# Design review: a nanobody against a SinR family protein

The target was a bacterial SinR family protein, or possibly one domain of it. Its site spanned helices, a strand and the adjoining loops.

Target sequence: MAVYIISYDLNKQKNYPALYDAIKSAGTNWCHPMDSTWLVVSSATSSVIRDHIARAMDKDDSLLVCKVAKGDSAWRGLSQQVSDWLKANL

Starting nanobody: QVKLEESGGGLVQAGGSLRLSCAASERTFIKHNSAWFRQAPGAEREFVAVILAIDDSAYYADSVKGRFTISRDNAKVTVYLQMNNLKREDTAVYFCAVGSDGADVYEPDGWAYWGQGTQVTVSS

Co-folded model of the target and the binder:
């Protein structure tokens, strides 16, 4: 299991239940710390995660998926619930 | 509107096998994670198995590893739980869950859609 950071840039409407469902179904655990940024715990590779999420996106949308190294993370301005998740999984 | 129909429960002797099925009414369910949970009398609902939509990878509670297998058939929009070498402590109502909406697939309150449950009783 690894943690992946997922970031996207959408060129159209902001209400995307299909996109959110795709992100939530990419692993066993997720966190949504910012509007267009998620973290997912998954055994899948970044390219498999990218392709899975991209099925719910338009051709002109942007998507980035990166594996996160554990033990070196910092943040500010996030809720306590998000901070607790980051402490537990990063 | 959305329905999950579970079947395959019943009475079985210890050491025996059962296969549970969970048929979904809508094809969109193949895009979601699916899981089985169970609830013994007087206990809280507990995680049994999950299969991820992304790659069909599966994860199990320690108590059932090596004995239970979750799988699915996307053409039939059906999730299965093959239960082998059943033990008395496996006696419970088994629930199908679809749509991991919460942050943690292992927690029962992280799932959007539930079946009505099917009783599994393992006699000694």
């Amino acid at each position: 299991m690894a943690v992946y950071i997922i970031s996207y840039d959408l060129n159209k409407q902001k209400n995307y239940p299909a996109l959110y469902d795709a992100i939530k179904s990419a692993g066993t655990n997720w966190c949504h710390p910012m509007d267009s940024t998620w973290l997912v715990v998954s055994s899948a590779t970044s390219s498999v995660i990218r392709d899975h999420i991209a099925r719910a996106m338009d051709k002109d949308d942007s998507l980035l998926v990166c594996k996160v190294a554990k033990g070196d993370s910092a943040w500010r301005g996030l809720s306590q619930q998000v901070s607790d998740w980051l402490k537990a999984n990063l | 509107q959305v329905k999950l129909e579970e079947s395959g429960g019943g009475l079985v002797q210890a050491g025996g096998s059962l296969r549970l099925s969970c048929a979904a009414s809508e094809r969109t369910f193949i895009k979601h994670n699916s899981a089985w949970f169970r609830q013994a009398p007087g206990a809280e609902r507990e995680f049994v198995a999950v299969i991820l939509a992304i790659d069909d990878s599966a994860y199990y509670a320690d108590s059932v590893k090596g004995r239970f297998t979750i799988s699915r058939d996307n053409a039939k929009v059906t999730v299965y739980l093959q239960m082998n070498n059943l033990k008395r402590e496996d006696t419970a109502v088994y629930f199908c869950a679809v749509g991991s909406d919460g942050a943690d697939v292992y927690e029962p309150d992280g799932w959007a859609y539930w079946g009505q449950g099917t009783q599994v009783t393992v006699s000694s």

In the starting model, the binder's CDR1 lay against helical target residues D21 and S25. CDR2 covered target A26, G27 and T28 and a helical patch of V48, I49 and H52. CDR3 paired with the target strand from T28 to W30 and reached K24.

All structures were modeled, so every effect on binding should be read as a prediction rather than a measurement. Numbering is sequential along each chain and follows no antibody scheme.

## 1. L52F

Binder L52, in CDR2, rested against target G27 and T28. The L52F mutant's predicted affinity decreased sharply from that of the starting design. The complex could not be modeled reliably, perhaps because a rigid ring was too bulky so close to the target backbone. Leucine stayed.

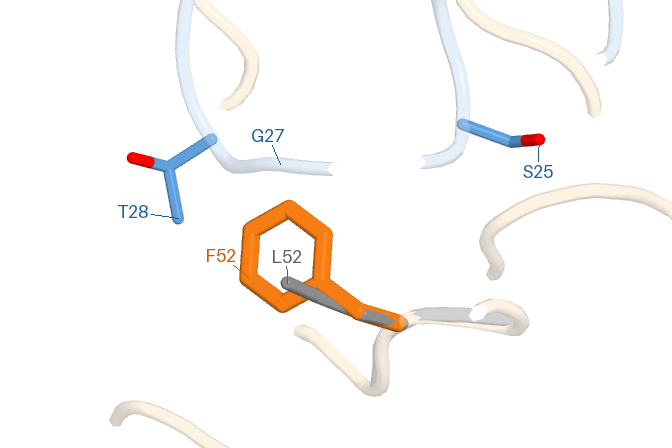
L52F laid onto the earlier pose, with the old side chain in gray, the new one in orange and target S25, G27 and T28 in blue. The close-ups each come from a single predicted structure, whose polar contacts are dashed; only those that persist from model to model count as bonds in the text.

## 2. H32Y

Binder H32, in CDR1, leaned on target D21. With the binder carrying H32Y, its affinity was predicted to rise, and this mutant became the running best. Tyrosine met the same aspartate, and its larger ring may have covered that part of the helix better.

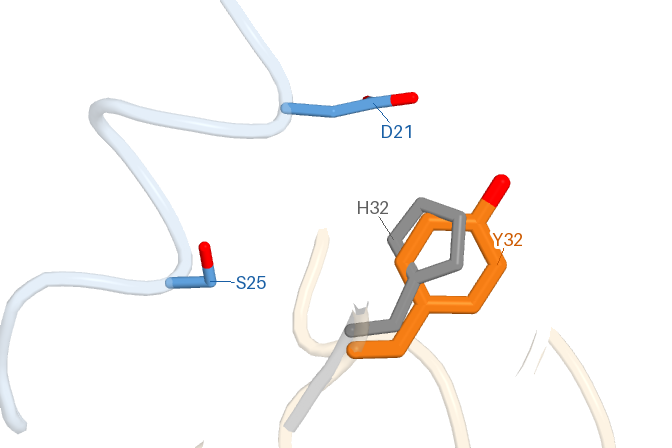
H32Y beside target D21 and S25.

## 3. L52K

This mutation put lysine in place of the binder leucine lying on target G27 and T28. With L52K, the binder was expected to grip far worse than the running best, and leucine was retained. No dependable pose emerged. Burying a charge against an uncharged surface would plausibly be costly.

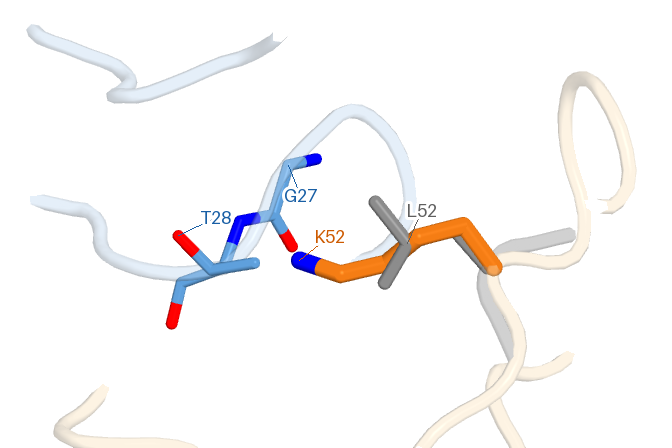
L52K laid onto the earlier pose, near target G27 and T28.

## 4. Y32S+D101Y

Binder Y32 packed against target D21. Binder D101, initially salt-bridged to target K24, sat near the like charge of D21 in the running best. Y32S+D101Y sent predicted binding down, and neither mutation was kept.

S32 had no stable contact, Y101 made a backbone hydrogen bond to target W30, and binder N33 lost its bond to the target G27 backbone. Losing the ring at 32 may have outweighed any relief of repulsion, though the mutations were not tested separately.

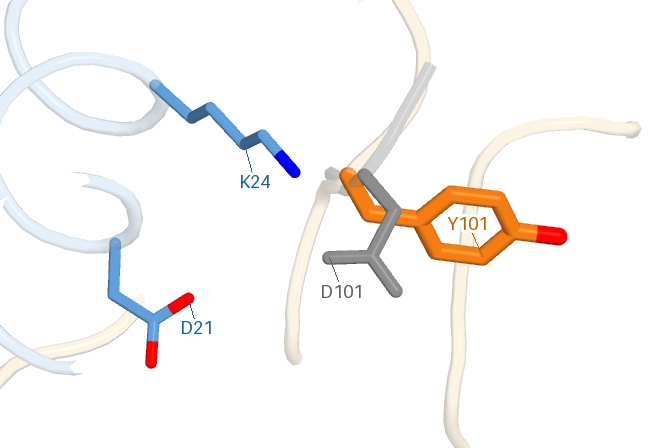
D101Y with target D21 and K24.

## 5. L52R+I54L

Binder L52 covered target G27 and T28, while binder I54 nestled among target A26, V48, I49 and H52. Where L52R+I54L was made, computed affinity fell steeply, and the pair was dropped. The binder could not be placed with confidence. The resemblance to L52K suggested that a long, charged side chain at 52 was enough to explain this, leaving the effect of I54L unknown.

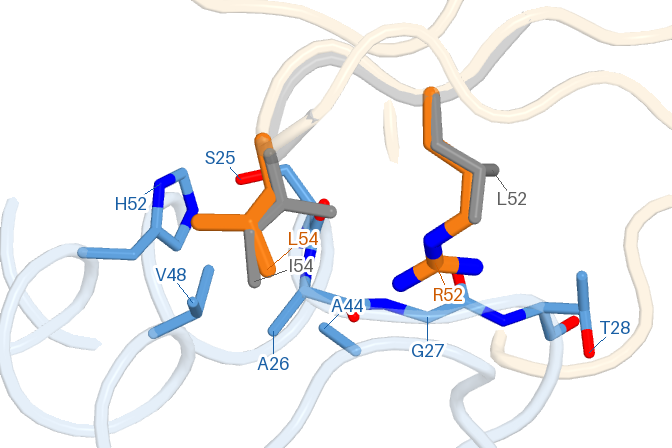
L52R+I54L laid onto the earlier pose, with target A26, G27, T28, V48 and H52 among the residues drawn.

## 6. N33Y

Binder N33 touched target S25 and hydrogen-bonded to the backbone of G27. The N33Y mutant's modeled affinity decreased greatly, so asparagine stayed. There was no trustworthy pose to inspect, but tyrosine probably could neither fit the space nor reproduce the short amide's bond.

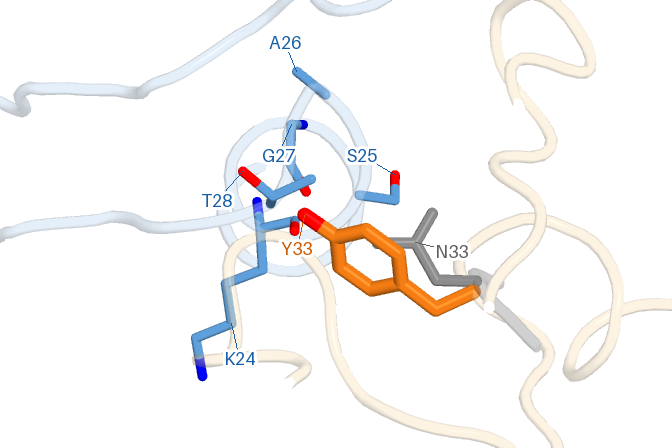
N33Y laid onto the earlier pose, along target K24 through T28.

## 7. Y106R

Binder Y106, in CDR3, lay against target T28. When the binder carried Y106R, its predicted affinity held steady, and the running best was unchanged. Arginine hydrogen-bonded to target N29 instead, apparently trading packing for a polar contact of similar worth.

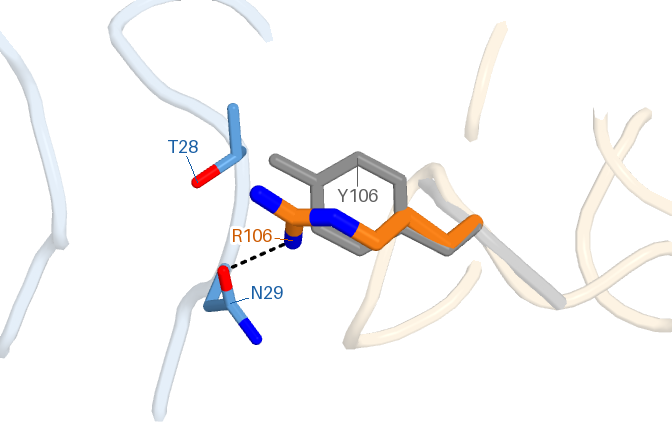
Y106R next to target T28 and N29.

## 8. A103G+Y106F

Binder A103 packed against target W30 and shared a backbone hydrogen bond with it, while binder Y106 contacted target T28. With A103G+Y106F, the binder was predicted to grip worse, and both mutations were discarded.

F106 still met T28. G103 kept the backbone bond but lost the packing on W30. The missing methyl group and glycine's extra flexibility were the likelier causes, although neither mutation was isolated.

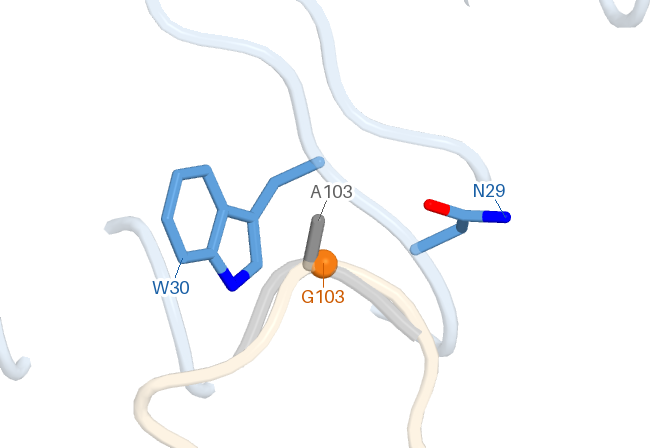
A103G beside target N29 and W30.

## 9. K31R+D104N

Binder K31 only grazed target S25, and binder D104 hydrogen-bonded to target N29. K31R+D104N moved computed binding up, and both mutations joined H32Y in the running best.

R31 made a backbone hydrogen bond to S25, whereas N104 merely brushed target T28 and N29. The new bond may have helped, as may removing a negative charge from CDR3, but the credit could not be divided.

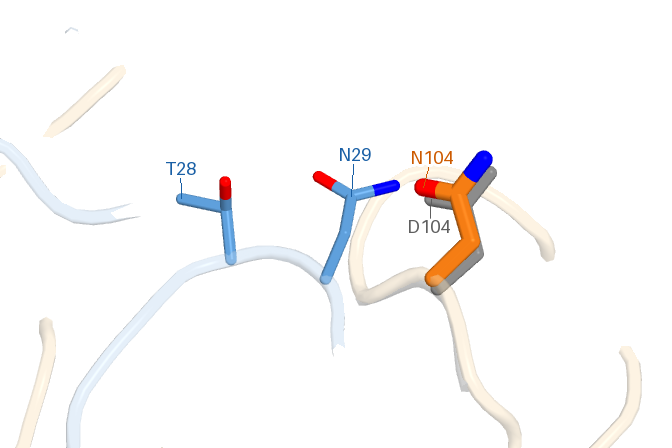
D104N with target T28 and N29.

## 10. D101E

In the new running best, binder D101 formed a salt bridge with target K24. Where D101E was made, predicted affinity was preserved, and aspartate remained. Glutamate kept the bridge but also approached the negative target D21, so its longer reach seemed to offer no net advantage.

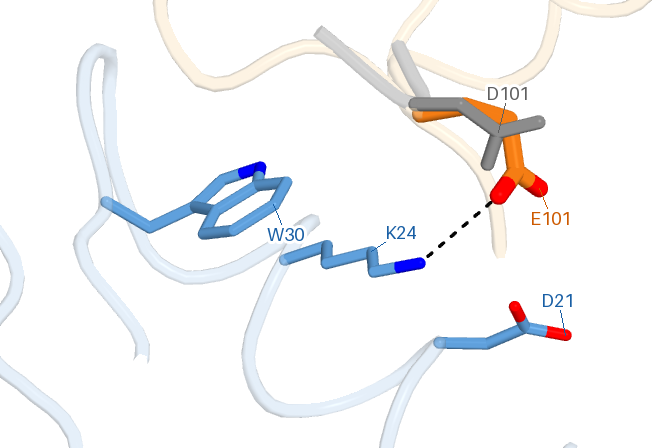
D101E near target D21, K24 and W30.

## 11. A103Y

Binder A103 met target W30 through both packing and backbone pairing. The A103Y mutant's computed affinity was maintained, and the mutation was not adopted.

Tyrosine kept the backbone bond but exchanged packing on W30 for packing and a hydrogen bond with target Q81. Binder N33, S100 and D101 also gained hydrogen bonds to target K24. These additions may only have offset the lost W30 packing.

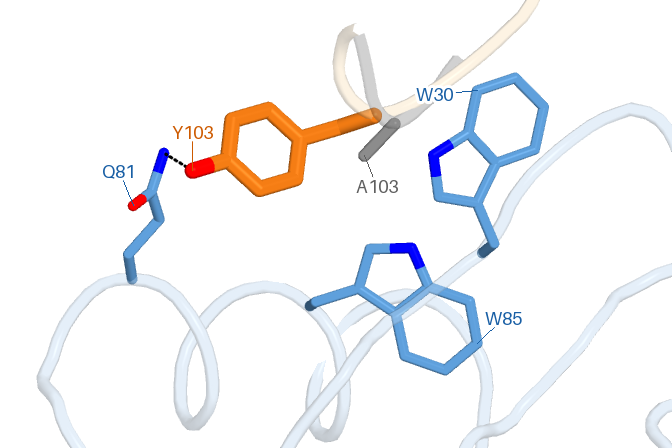
A103Y among target W30, Q81 and W85.

## 12. Y106F+W111Y

Binder Y106 rested on target T28, and binder W111 had no consistent target contact. With the binder carrying Y106F+W111Y, its affinity was expected to hold steady, and the running best stood.

F106 preserved the packing and Y111 remained uninvolved, suggesting that the hydroxyl at 106 was dispensable. Elsewhere, target D21 gained a salt bridge with binder R31 and lost a hydrogen bond that binder Y32 made in the running best.

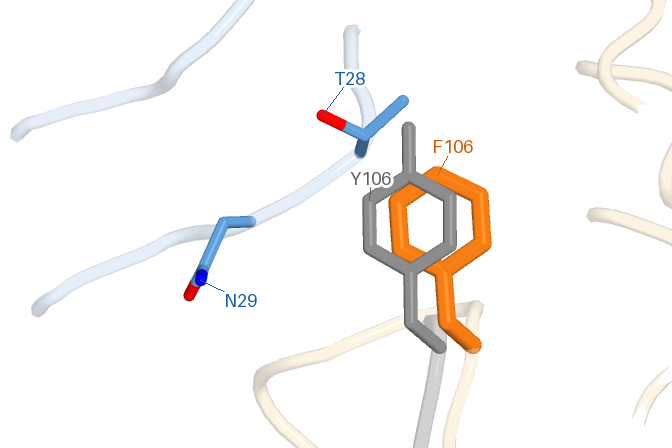
Y106F beside target T28 and N29.

## 13. A103P+V105Y

Binder A103 and V105 lay against target W30 and T28 respectively, each also pairing backbone to backbone. With A103P+V105Y, the binder was predicted to grip better, and both mutations entered the running best.

Those contacts all survived. Y105 also packed against target K24 and W30 and hydrogen-bonded to the K24 backbone. Binder S100 gained packing on K24 and a bond to W30, while binder Y32 lost its bond to target D21. Tyrosine plausibly filled space between helix and strand while proline stiffened the loop, but their separate effects were untested.

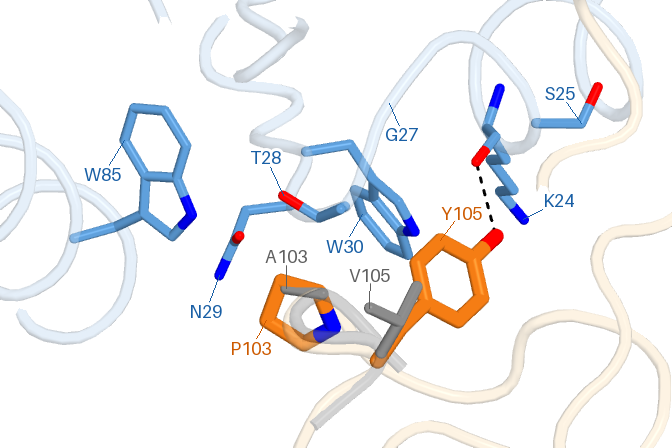
A103P+V105Y with nearby target residues, including K24, T28, W30 and W85.

## 14. N33S

Binder N33 still lay on target S25 and bonded to the G27 backbone. N33S took modeled binding down relative to the running best and was rejected. Serine only skimmed S25 and was presumably too short to reach G27. A new backbone bond between binder I54 and target S25 evidently did not compensate.

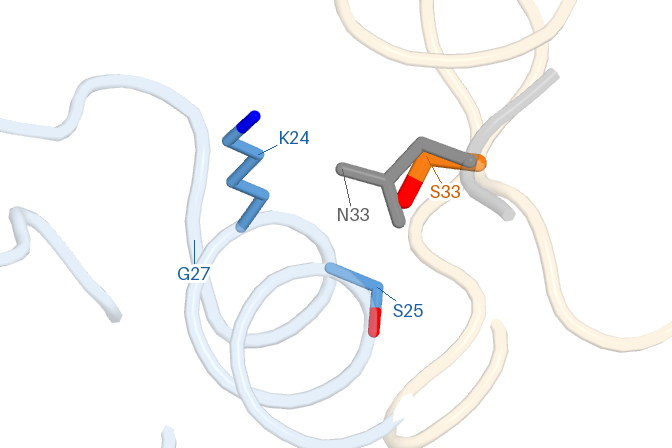
N33S near target K24, S25 and G27.

## 15. D101G+G102S

Binder D101 now had no persistent target contact, while binder G102 made a backbone hydrogen bond to target W30. Where D101G+G102S was made, predicted affinity dropped heavily, and the pair was set aside.

S102 kept that bond, but binder S100 lost its own to W30, and binder Y105 lost both contacts with target K24. CDR2 gained contacts, I54 with target A44 and both D55 and S57 with target S43. Moving the glycine may have reshaped CDR3 and shifted the binder away from K24.

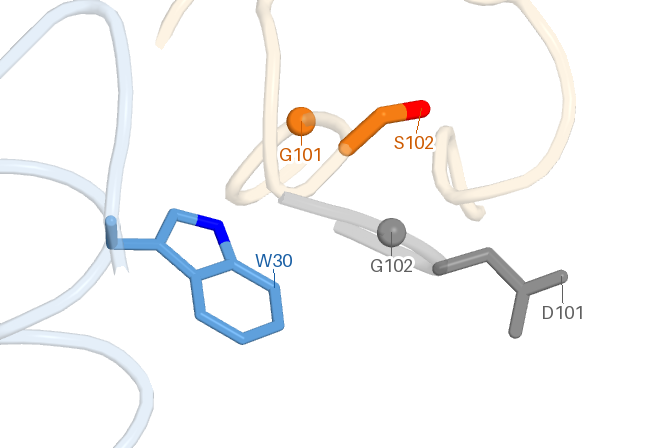
D101G+G102S beside target W30.

## 16. S100Y

Binder S100 sat against target K24 and hydrogen-bonded to W30. The S100Y mutant's predicted affinity decreased drastically, so serine was kept. Modeling gave no convincing pose. A large ring probably had no room where binder Y105 already engaged the same two residues.

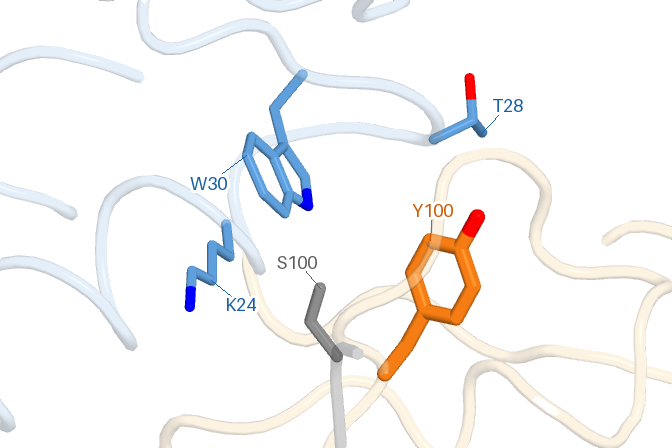
S100Y laid onto the earlier pose, with target K24, T28 and W30.

## 17. R31Y+N104E

Binder R31 made a backbone hydrogen bond to target S25, and binder N104 by now bonded to target N29. With the binder carrying R31Y+N104E, its affinity was computed to fall a long way, and neither mutation was retained.

Without a reliable pose, the cause stayed uncertain. The pair removed a positive charge and added a negative one, which may have mattered, as may the altered side-chain shapes.

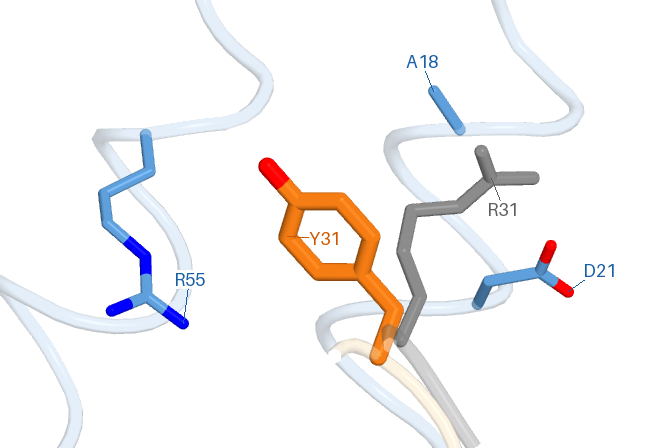
R31Y laid onto the earlier pose, near target A18, D21 and R55.

## 18. E107L+D109S

Neither E107 nor D109, both in the binder's CDR3, made lasting contact with the target. With E107L+D109S, the binder was predicted to grip far worse, and both acidic residues stayed.

The replacements made no stable contact either. However, binder Y105 lost its hold on target K24 and W30 and picked up packing on N29. The effect looked indirect, as though one or both original residues supported the loop shape that positioned Y105.

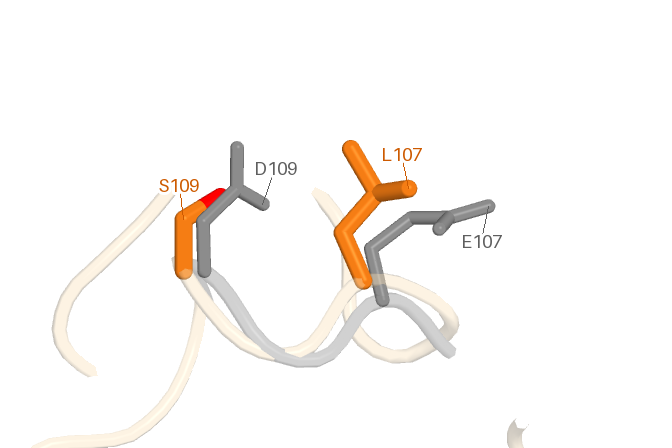
E107L+D109S, with no target residue close enough to be drawn.

## The final design

The best design overall was mutant 13, which carried K31R+H32Y+A103P+D104N+V105Y. It was predicted to bind far better than the starting nanobody, and its interface was modeled with confidence.

Final sequence: QVKLEESGGGLVQAGGSLRLSCAASERTFIRYNSAWFRQAPGAEREFVAVILAIDDSAYYADSVKGRFTISRDNAKVTVYLQMNNLKREDTAVYFCAVGSDGPNYYEPDGWAYWGQGTQVTVSS

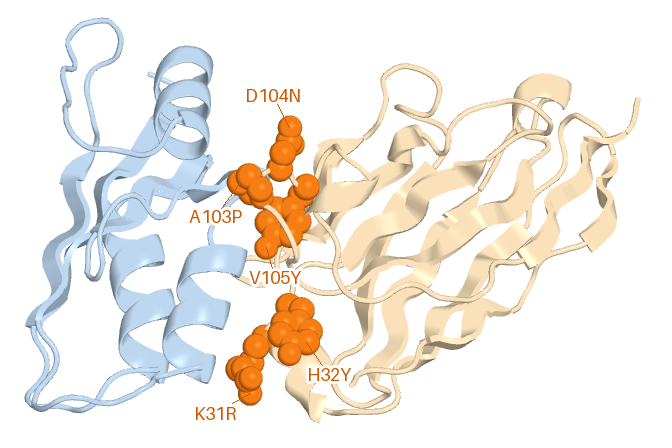
The whole final complex, with the target in pale blue, the binder in pale orange and side chains that differ from the start as orange spheres.

## What this target wants from a binder

The predictions favored a CDR3 whose backbone bonded to target T28 and W30 through binder positions 102, 103 and 105. The best version combined proline at 103 with a tyrosine at 105 spanning target K24, T28 and W30, alongside a small, polar S100. Position 106 was more tolerant, with aromatic residues and arginine faring similarly.

In CDR1, they favored tyrosine at 32 against target D21 and asparagine at 33 reaching the target G27 backbone. Binder R31 and N104 were favored as a pair. In CDR2, leucine at 52 suited target G27 and T28. Binder I54 covered the largely hydrophobic patch around target V48 and I49, and binder Y59 met target M1, T28 and S43, though neither was varied alone.

The predictions argued against aromatic or positively charged residues at binder position 52, tyrosine at 33 or 100, and shortening N33. Paired mutations also warned against adding or moving glycines at 101 to 103, against R31Y+N104E, and against replacing E107 and D109 together, even though neither steadily touched the target.